Biochemist: An arginine stands out at this site on the target, a TIGR04076 family protein, because its positive charge sits beside acidic residues. The binder is a nanobody, and both chains are numbered sequentially, without an antibody scheme.

Target: MDLVIRVKEIKGHCPVYKVGDSFTLEDGYRLATNIPLCMHSLASLLPHYNALQVSEPERWGLAGKEDKSKAYVQCLDPCSYTGGGTVIFEISRSGEEQAPTNGG

Starting nanobody: QVQLVESGGGLVQAGGSLRLSCGASGTTDIPFKMGWYRQASGKQRELVASIFDNGIAEYADSVKGRFTISRDNAKNTVYLQMNSLKPEDTAVYYCKALLITEDYPYTYWGQGTQVTVSS

The predicted pose of the binder on its target:
């Protein structure tokens, strides 16, 4: 099960991300990205990435109010005090259709 | 409905080359990521190479320097140029595409193409 992490909202000004940026967690452990990543944002993801691959977000108190299949976390930057940006991530488990059989 | 169709597999002698292609049909969206996995008989499926919509690529260590992944976003097609092929590269090669829509991301798989490298 792959996770897709999408930048849903930015409060203030983030020097790293733009709304709509995405990166993935694949094969259980592999972080894959086509953009630079902010280390402060990764710290917010580390406690949750294993659990969110195998269980529903509401078990961890992270479920979206409008869609409980999606999880929401924010980066560590409290922008009203720092003058930087607070990033809200939307985390989804990737659906799969027509997966091939082993031994193909 | 989205479908991935691989082509370009076959039998080749060690040291030879093959070029795999995979086209995505049934969508107007450009896949966020496309790539290739392979599965040798009796082994687990493993990543070979993948490429994002902006052209940034990843490679398994076992193929770095020998394989090159590329994509044509206008055709929704990914290519794998396989050079200096070894018997250990023998496997079924599967195309994978990750599409991200407004609602939910979806992963699609091709049916696979056999690559056989003889000594």
């Amino acid at each position: 099960m792959d996770l897709v992490i999408r930048v849903k909202e930015i409060k203030g000004h983030c020097p790293v991300y733009k709304v709509g940026d995405s990166f993935t967690l694949e094969d259980g452990y592999r972080l894959a990205t086509n953009i630079p990543l902010c280390m402060h944002s990764l710290a917010s993801l580390l406690p949750h990435y294993n659990a969110l691959q195998v269980s529903e977000p509401e078990r961890w108190g992270l479920a979206g109010k409008e869609d409980k299949s999606k999880a929401y976390v924010q980066c560590l930057d409290p922008c009203s005090y720092t003058g930087g940006g607070t990033v809200i991530f939307e985390i989804s488990r990737s659906g799969e259709e027509q997966a091939p059989t082993n031994g193909g | 409905q989205v479908q991935l169709v691989e082509s370009g597999g076959g039998l080749v002698q060690a040291g030879g080359s093959l070029r795999l292609s995979c086209g995505a049909s049934g969508t107007t969206d450009i896949p966020f990521k496309m790539g290739w996995y392979r599965q040798a008989s009796g082994k687990q499926r493993e990543l070979v190479a993948s490429i994002f919509d902006n052209g940034i690529a990843e490679y398994a260590d076992s193929v770095k320097g020998r394989f090159t992944i590329s994509r044509d976003n206008a055709k929704n097609t990914v290519y794998l140029q396989m050079n200096s092929l070894k018997p250990e590269d023998t496997a079924v090669y599967y195309c994978k595409a990750l599409l991200i829509t407004e609602d939910y991301p979806y992963t699609y798989w091709g049916q696979g193409t056999q690559v056989t490298v003889s000594s």

Structural biologist: That arginine is the target's R30, near E26 and D27. The nanobody's CDR1 and CDR2 cover the region from S22 to N34, while CDR3 lies over V4 and along the strand around G95. Every structure here is a computed model, and every outcome a prediction drawn from it.

Biochemist: The starting design is our first reference. Its CDR3 P105 touches the target's V4, S92 and S94, with a backbone hydrogen bond to G95. Would binding suffer with P to Q at position 105?

Structural biologist: No, it is predicted to hold steady, and the reference stays. Glutamine keeps the backbone bond and hydrogen-bonds to S92, perhaps offsetting bonds lost elsewhere.

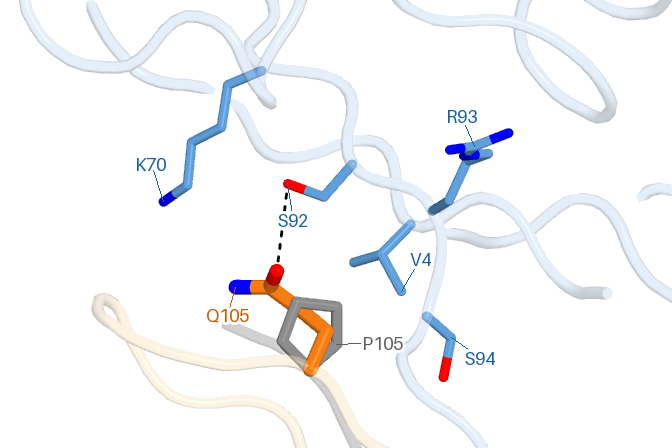
P to Q at position 105 near target V4, S92 and S94, with the old side chain gray, the new one orange and target residues blue. Here and below, any dashes link polar atoms that lie close in one sampled model; only those that persist from model to model count as bonds in the text.

Biochemist: In CDR1, F32 rests against the target's S22 and N34, while CDR3's K96 forms a salt bridge with D2. How do F to L at position 32 and K to F at position 96 rate for affinity?

Structural biologist: Negative, by prediction. The mutant has no reliable docking arrangement. Losing the ring or the charge could be responsible.

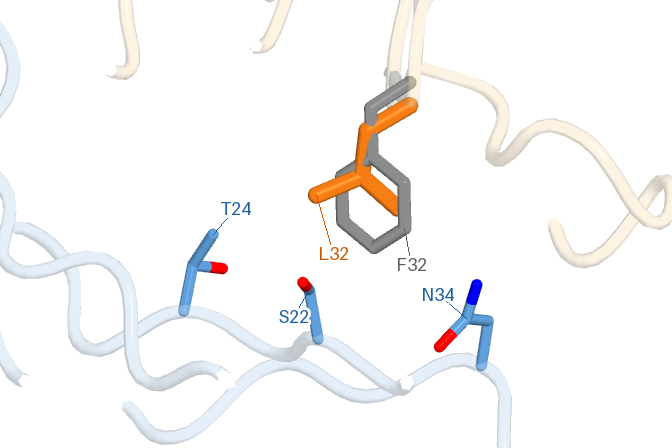
F to L at position 32, with target S22, T24 and N34.

Biochemist: CDR3's Y106 lies against the target's G95 and E97. Is binding better with Y to M at position 106?

Structural biologist: Yes, better in the model, so this becomes the reference. Methionine touches only G95, but the binder's W109 gains a backbone bond to E97 and contact with Q98. A flexible side chain may let the strands pair more closely.

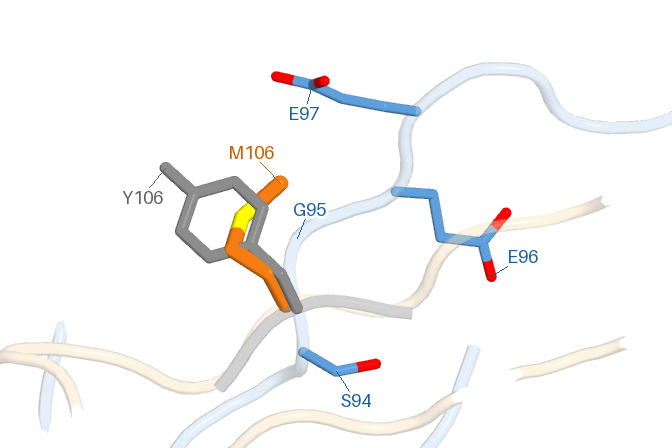
Y to M at position 106, with target G95, E96 and E97.

Biochemist: CDR1's K33 pairs with the target's E26 but sits near the like charge of R30. Would K to Y at position 33 hurt?

Structural biologist: Yes, predicted binding suffers. Tyrosine hydrogen-bonds to E26, but the salt bridge goes, as does the bond from framework Y37 to the target's D27. The ring may be too bulky here.

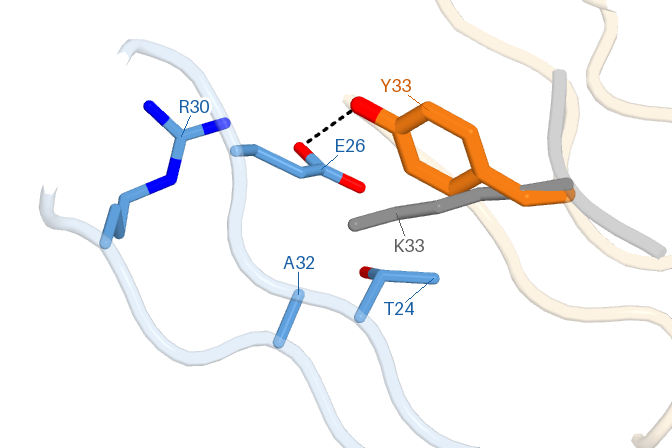
K to Y at position 33, with target E26 and R30.

Biochemist: The binder's F32 now touches S22; in CDR2, I56 touches N34 and E58 pairs with R30. Rate F to Y at position 32, I to R at position 56 and E to R at position 58 together.

Structural biologist: Most likely negative for predicted affinity. Y32 and R56 bond to the target's backbone, and R58 pairs with E26. However, R58 also sits near R30, and the binder's Y37 and K96 lose their bonds to D27 and D2. Crowded positive charge may be the cost.

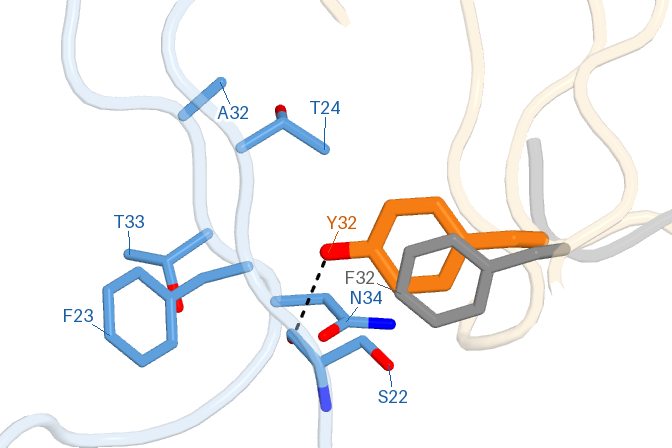
F to Y at position 32, with target S22, T24 and N34.

Biochemist: The binder's A57 has no lasting target contact, and E58 pairs with R30. Do A to T at position 57 and E to R at position 58 improve binding?

Structural biologist: No, the prediction is worse. Threonine stays out of contact. R58 pairs with E26 and D27 but again approaches R30, and the same Y37 and K96 bonds go. It may compete with the binder's K33 for this acidic patch.

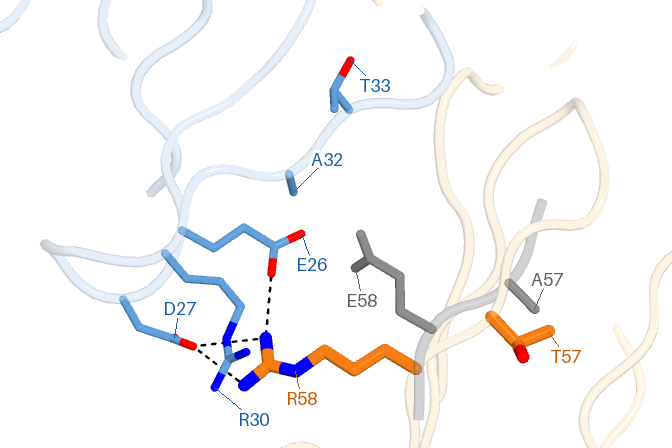
A to T at position 57 and E to R at position 58, with target E26, D27 and R30.

Biochemist: CDR3's L98 and P105 both touch the target's V4. Would binding suffer with L to Y at position 98 and P to Q at position 105?

Structural biologist: Yes, badly, with the model finding no dependable fit. Glutamine alone is tolerated in the starting design, so suspicion falls on tyrosine crowding V4.

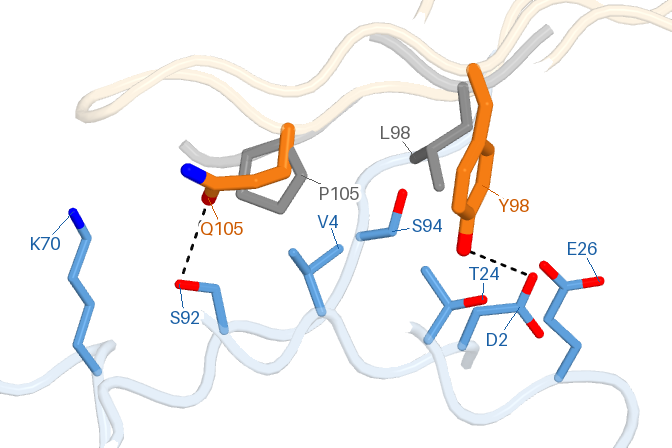
L to Y at position 98 and P to Q at position 105, with target D2, V4 and S92.

Biochemist: With the binder's F32 against S22 and E58 paired with R30, how do F to R at position 32 and E to G at position 58 rate?

Structural biologist: Strongly negative, as computed, and the mutant's placement is uncertain. An aromatic contact and a salt bridge are removed together, so their costs can't be separated.

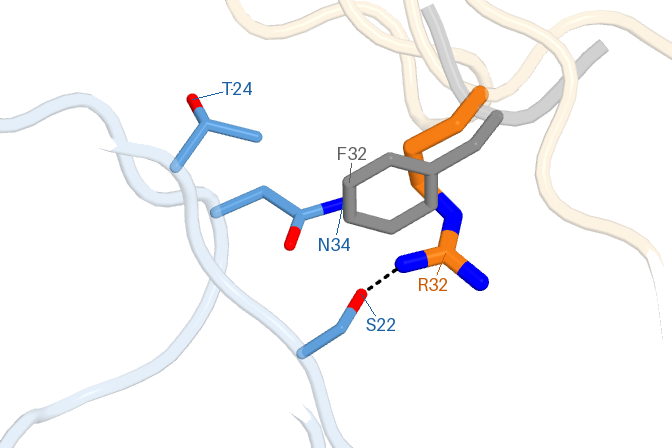
F to R at position 32, with target S22, T24 and N34.

Biochemist: The binder's K33 bridges to E26, and I56 touches N34. Is binding better with K to T at position 33 and I to R at position 56?

Structural biologist: Yes, it is predicted to be, and both enter the reference. The small threonine hydrogen-bonds to E26 without putting charge near R30, and the binder's K96 gains salt bridges to E26 and D27. R56 bonds to the backbone of the target's T33. Either substitution could contribute.

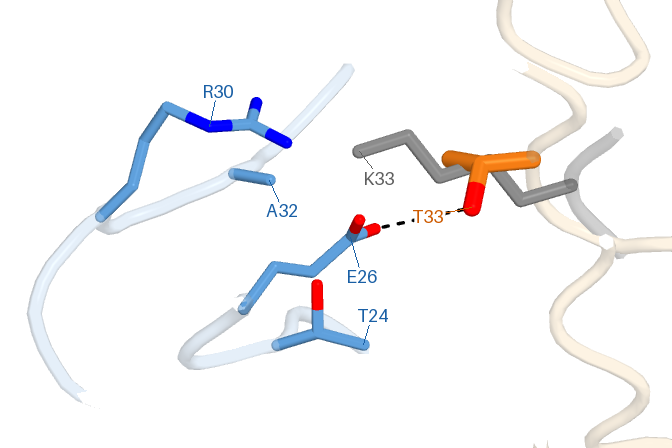
K to T at position 33, with target E26 and R30.

Biochemist: CDR3's E102 bonds through its backbone to the target's R6. T107 hydrogen-bonds to D2 and S94, touches E96, and pairs backbones with G95 and E97. Would E to F at position 102 and T to D at position 107 hurt?

Structural biologist: Yes, predicted binding falls sharply, and no convincing complex emerges. Aspartate near D2 and E96 would plausibly be repelled, though phenylalanine may share the blame.

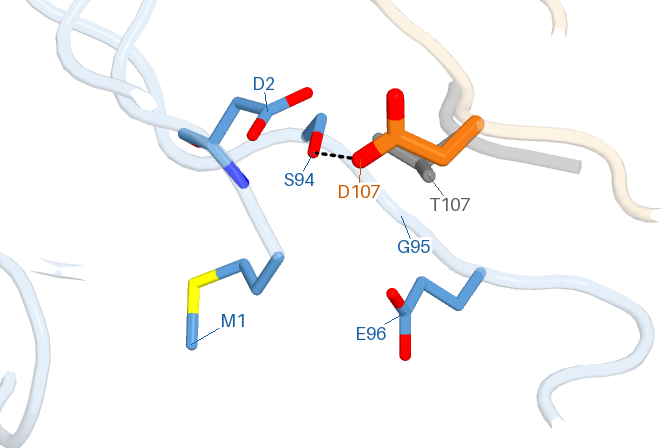
T to D at position 107, with target D2, S94 and E96.

Biochemist: The binder's F32 now touches T24 and N34, and CDR2's D53 hydrogen-bonds to N34. Rate F to Y at position 32 with D to N at position 53.

Structural biologist: Positive in the prediction, making this the reference. Both keep their contacts, while the binder's L98 gains D2 and M106 gains E97. Shedding negative charge may suit this acidic surface, but the contacts explain little.

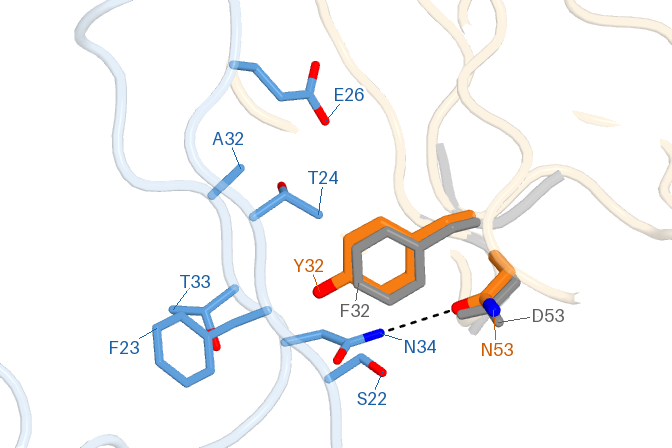
F to Y at position 32 and D to N at position 53, with target T24 and N34.

Biochemist: CDR3's I100 touches the target's V4 and bonds through its backbone to R6. Does I to M at position 100 improve binding?

Structural biologist: No, it is modelled as worse. Methionine touches V4 and S22 but loses the R6 bond, and the binder's W109 loses its bond to E97. Branched isoleucine may hold the loop better.

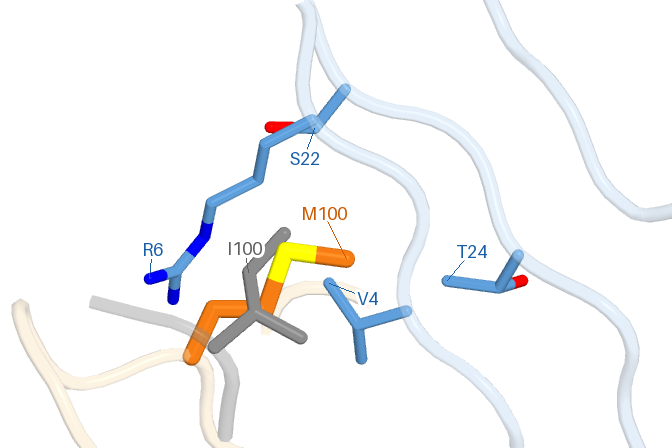
I to M at position 100, with target V4, R6 and S22.

Biochemist: The binder's Y32 touches T24 and N34; CDR3's Y104 hydrogen-bonds to D67 and touches K70. Would Y to S at position 32 and Y to W at position 104 weaken binding?

Structural biologist: Yes, the predicted loss is large. Serine makes no lasting contact, and tryptophan leaves D67 for S69, S92 and the R93 backbone. Its new contacts apparently don't compensate.

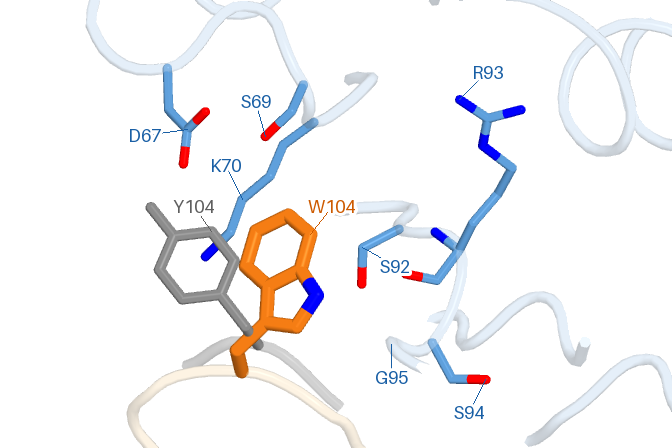
Y to W at position 104, with target D67, K70 and R93.

Biochemist: CDR2's F52 covers target residues A32 to N34, the backbone of the binder's D103 bonds to R6 and K70, and T107 hydrogen-bonds to D2 and S94. Rate F to P at position 52, D to E at position 103 and T to V at position 107.

Structural biologist: Strongly negative for predicted affinity. Proline only grazes the target's T33, and glutamate hardly reaches K70. Valine keeps the backbone pairing but has no hydroxyl for D2 and S94. Any of these could matter.

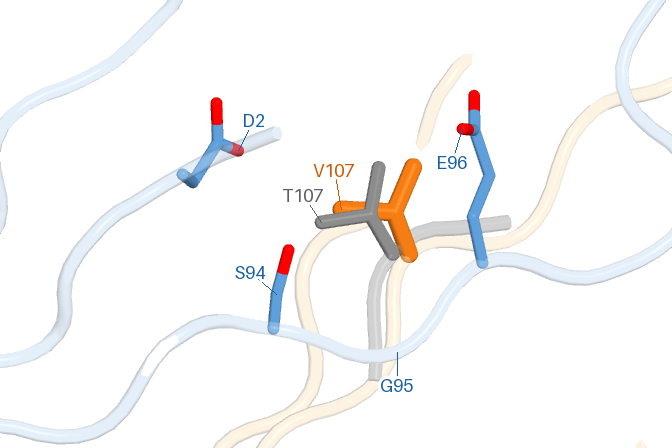
T to V at position 107, with target D2, S94 and G95.

Biochemist: CDR1's P31 has no lasting target contact. Is binding better with P to F at position 31?

Structural biologist: No, about the same in the model, so the reference stays. Phenylalanine doesn't engage the target either.

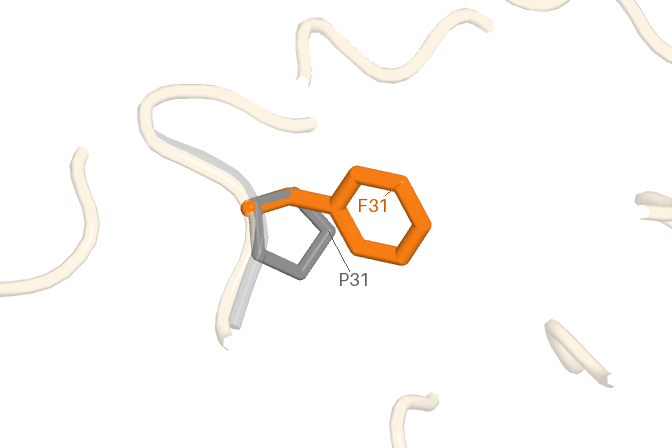
P to F at position 31, with no target residue close enough to draw.

Biochemist: The binder's Y32 touches T24 and N34, and CDR2's N54 also touches N34. Would Y to N at position 32 and N to D at position 54 hurt?

Structural biologist: Yes, binding is expected to suffer. D54 hydrogen-bonds to N34, but the binder's N53 stops doing so. N32 only brushes S22, and the binder's T33 leaves E26, suggesting the ring helps seat CDR1.

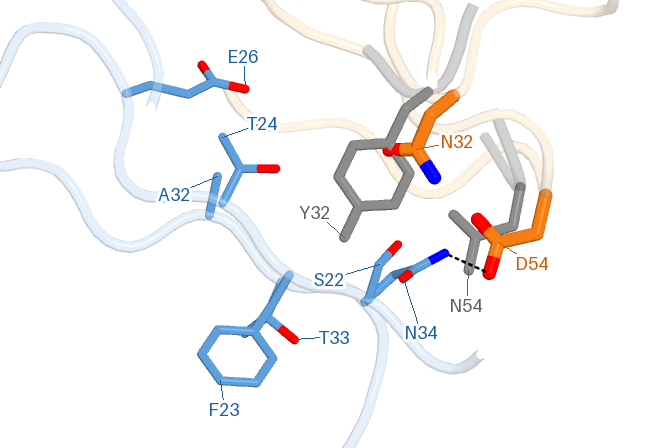
Y to N at position 32 and N to D at position 54, with target S22, T24 and N34.

Biochemist: The binder's Y32 still touches T24 and N34, and R56 bonds to the target's T33 backbone. Rate Y to N at position 32 with R to I at position 56.

Structural biologist: Strongly negative, by prediction. N32 again scarcely makes contact, and isoleucine touches N34 but cannot supply the hydrogen bond. The steeper fall hints that R56 helps, although position 54 also differs between these mutants.

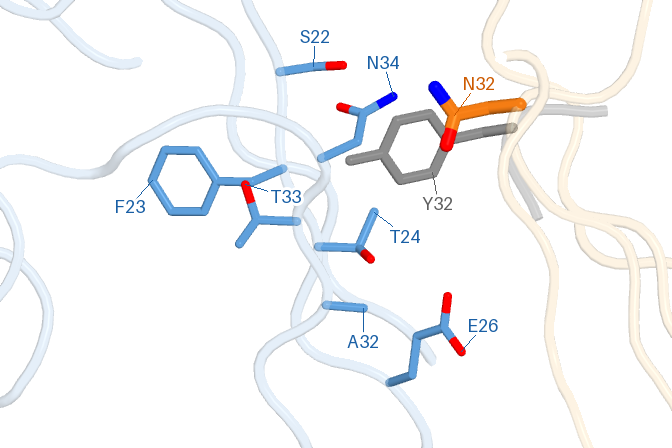
Y to N at position 32, with target S22, T24 and N34.

Biochemist: CDR1's I30 and P31 lack lasting contacts, and the binder's E58 pairs with R30. Is binding better with I to P at position 30, P to F at position 31 and E to R at position 58?

Structural biologist: Yes, the prediction improves, and all enter the reference. P30 and F31 stay off the target, R58 pairs with E26, which the binder's T33 releases, and Y32 bonds to the S22 backbone. With K33 gone, arginine may fit without competition, though CDR1 reshaping could also explain the gain.

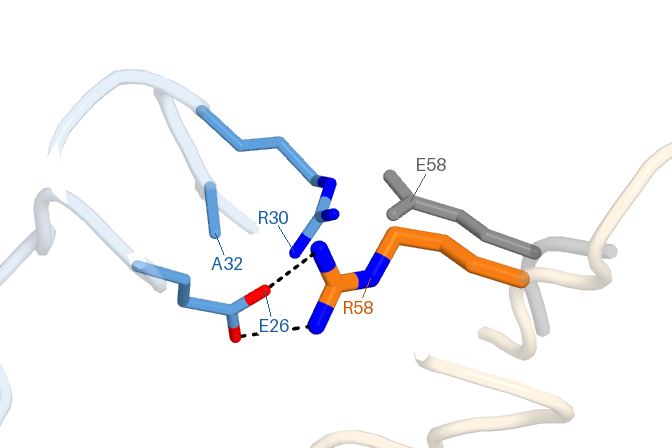
E to R at position 58, with target E26 and R30.

Biochemist: Which design is best overall?

Structural biologist: That last mutant, predicted to bind far better than the start, with moderate confidence in its interface: QVQLVESGGGLVQAGGSLRLSCGASGTTDPFYTMGWYRQASGKQRELVASIFNNGRARYADSVKGRFTISRDNAKNTVYLQMNSLKPEDTAVYYCKALLITEDYPMTYWGQGTQVTVSS

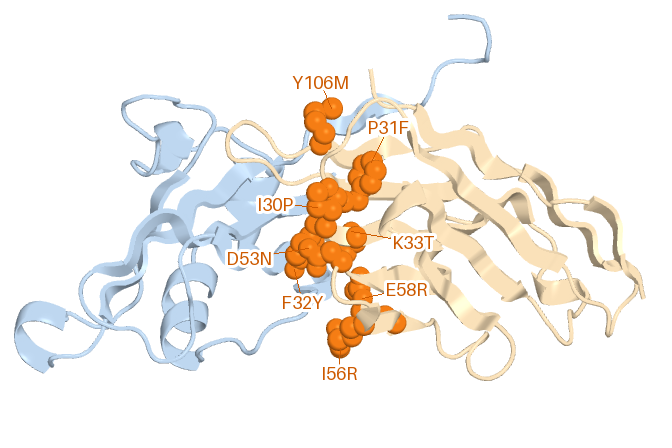
The final complex, with the target pale blue, the binder pale orange and side chains differing from the start as orange spheres.

Biochemist: What does this target want from a binder?

Structural biologist: The predictions favor a CDR3 paired with the target's strand from G95 to A99, with methionine at binder position 106 and threonine's hydroxyl at 107. Branched hydrophobic residues at 98 and 100 cover V4, and lysine at 96 meets D2. Elsewhere they favor aromatic rings at 32 and 52, a small polar residue at 33, asparagine at 53 and arginine at 56. Arginine at 58 fares well only in a design without lysine at 33.

They argue against losing the ring at 32, adding bulk at 33 or 98, putting an acid at 107, and crowding positive charge near the target's R30. Much of this rests on combined substitutions, so individual preferences remain inferences.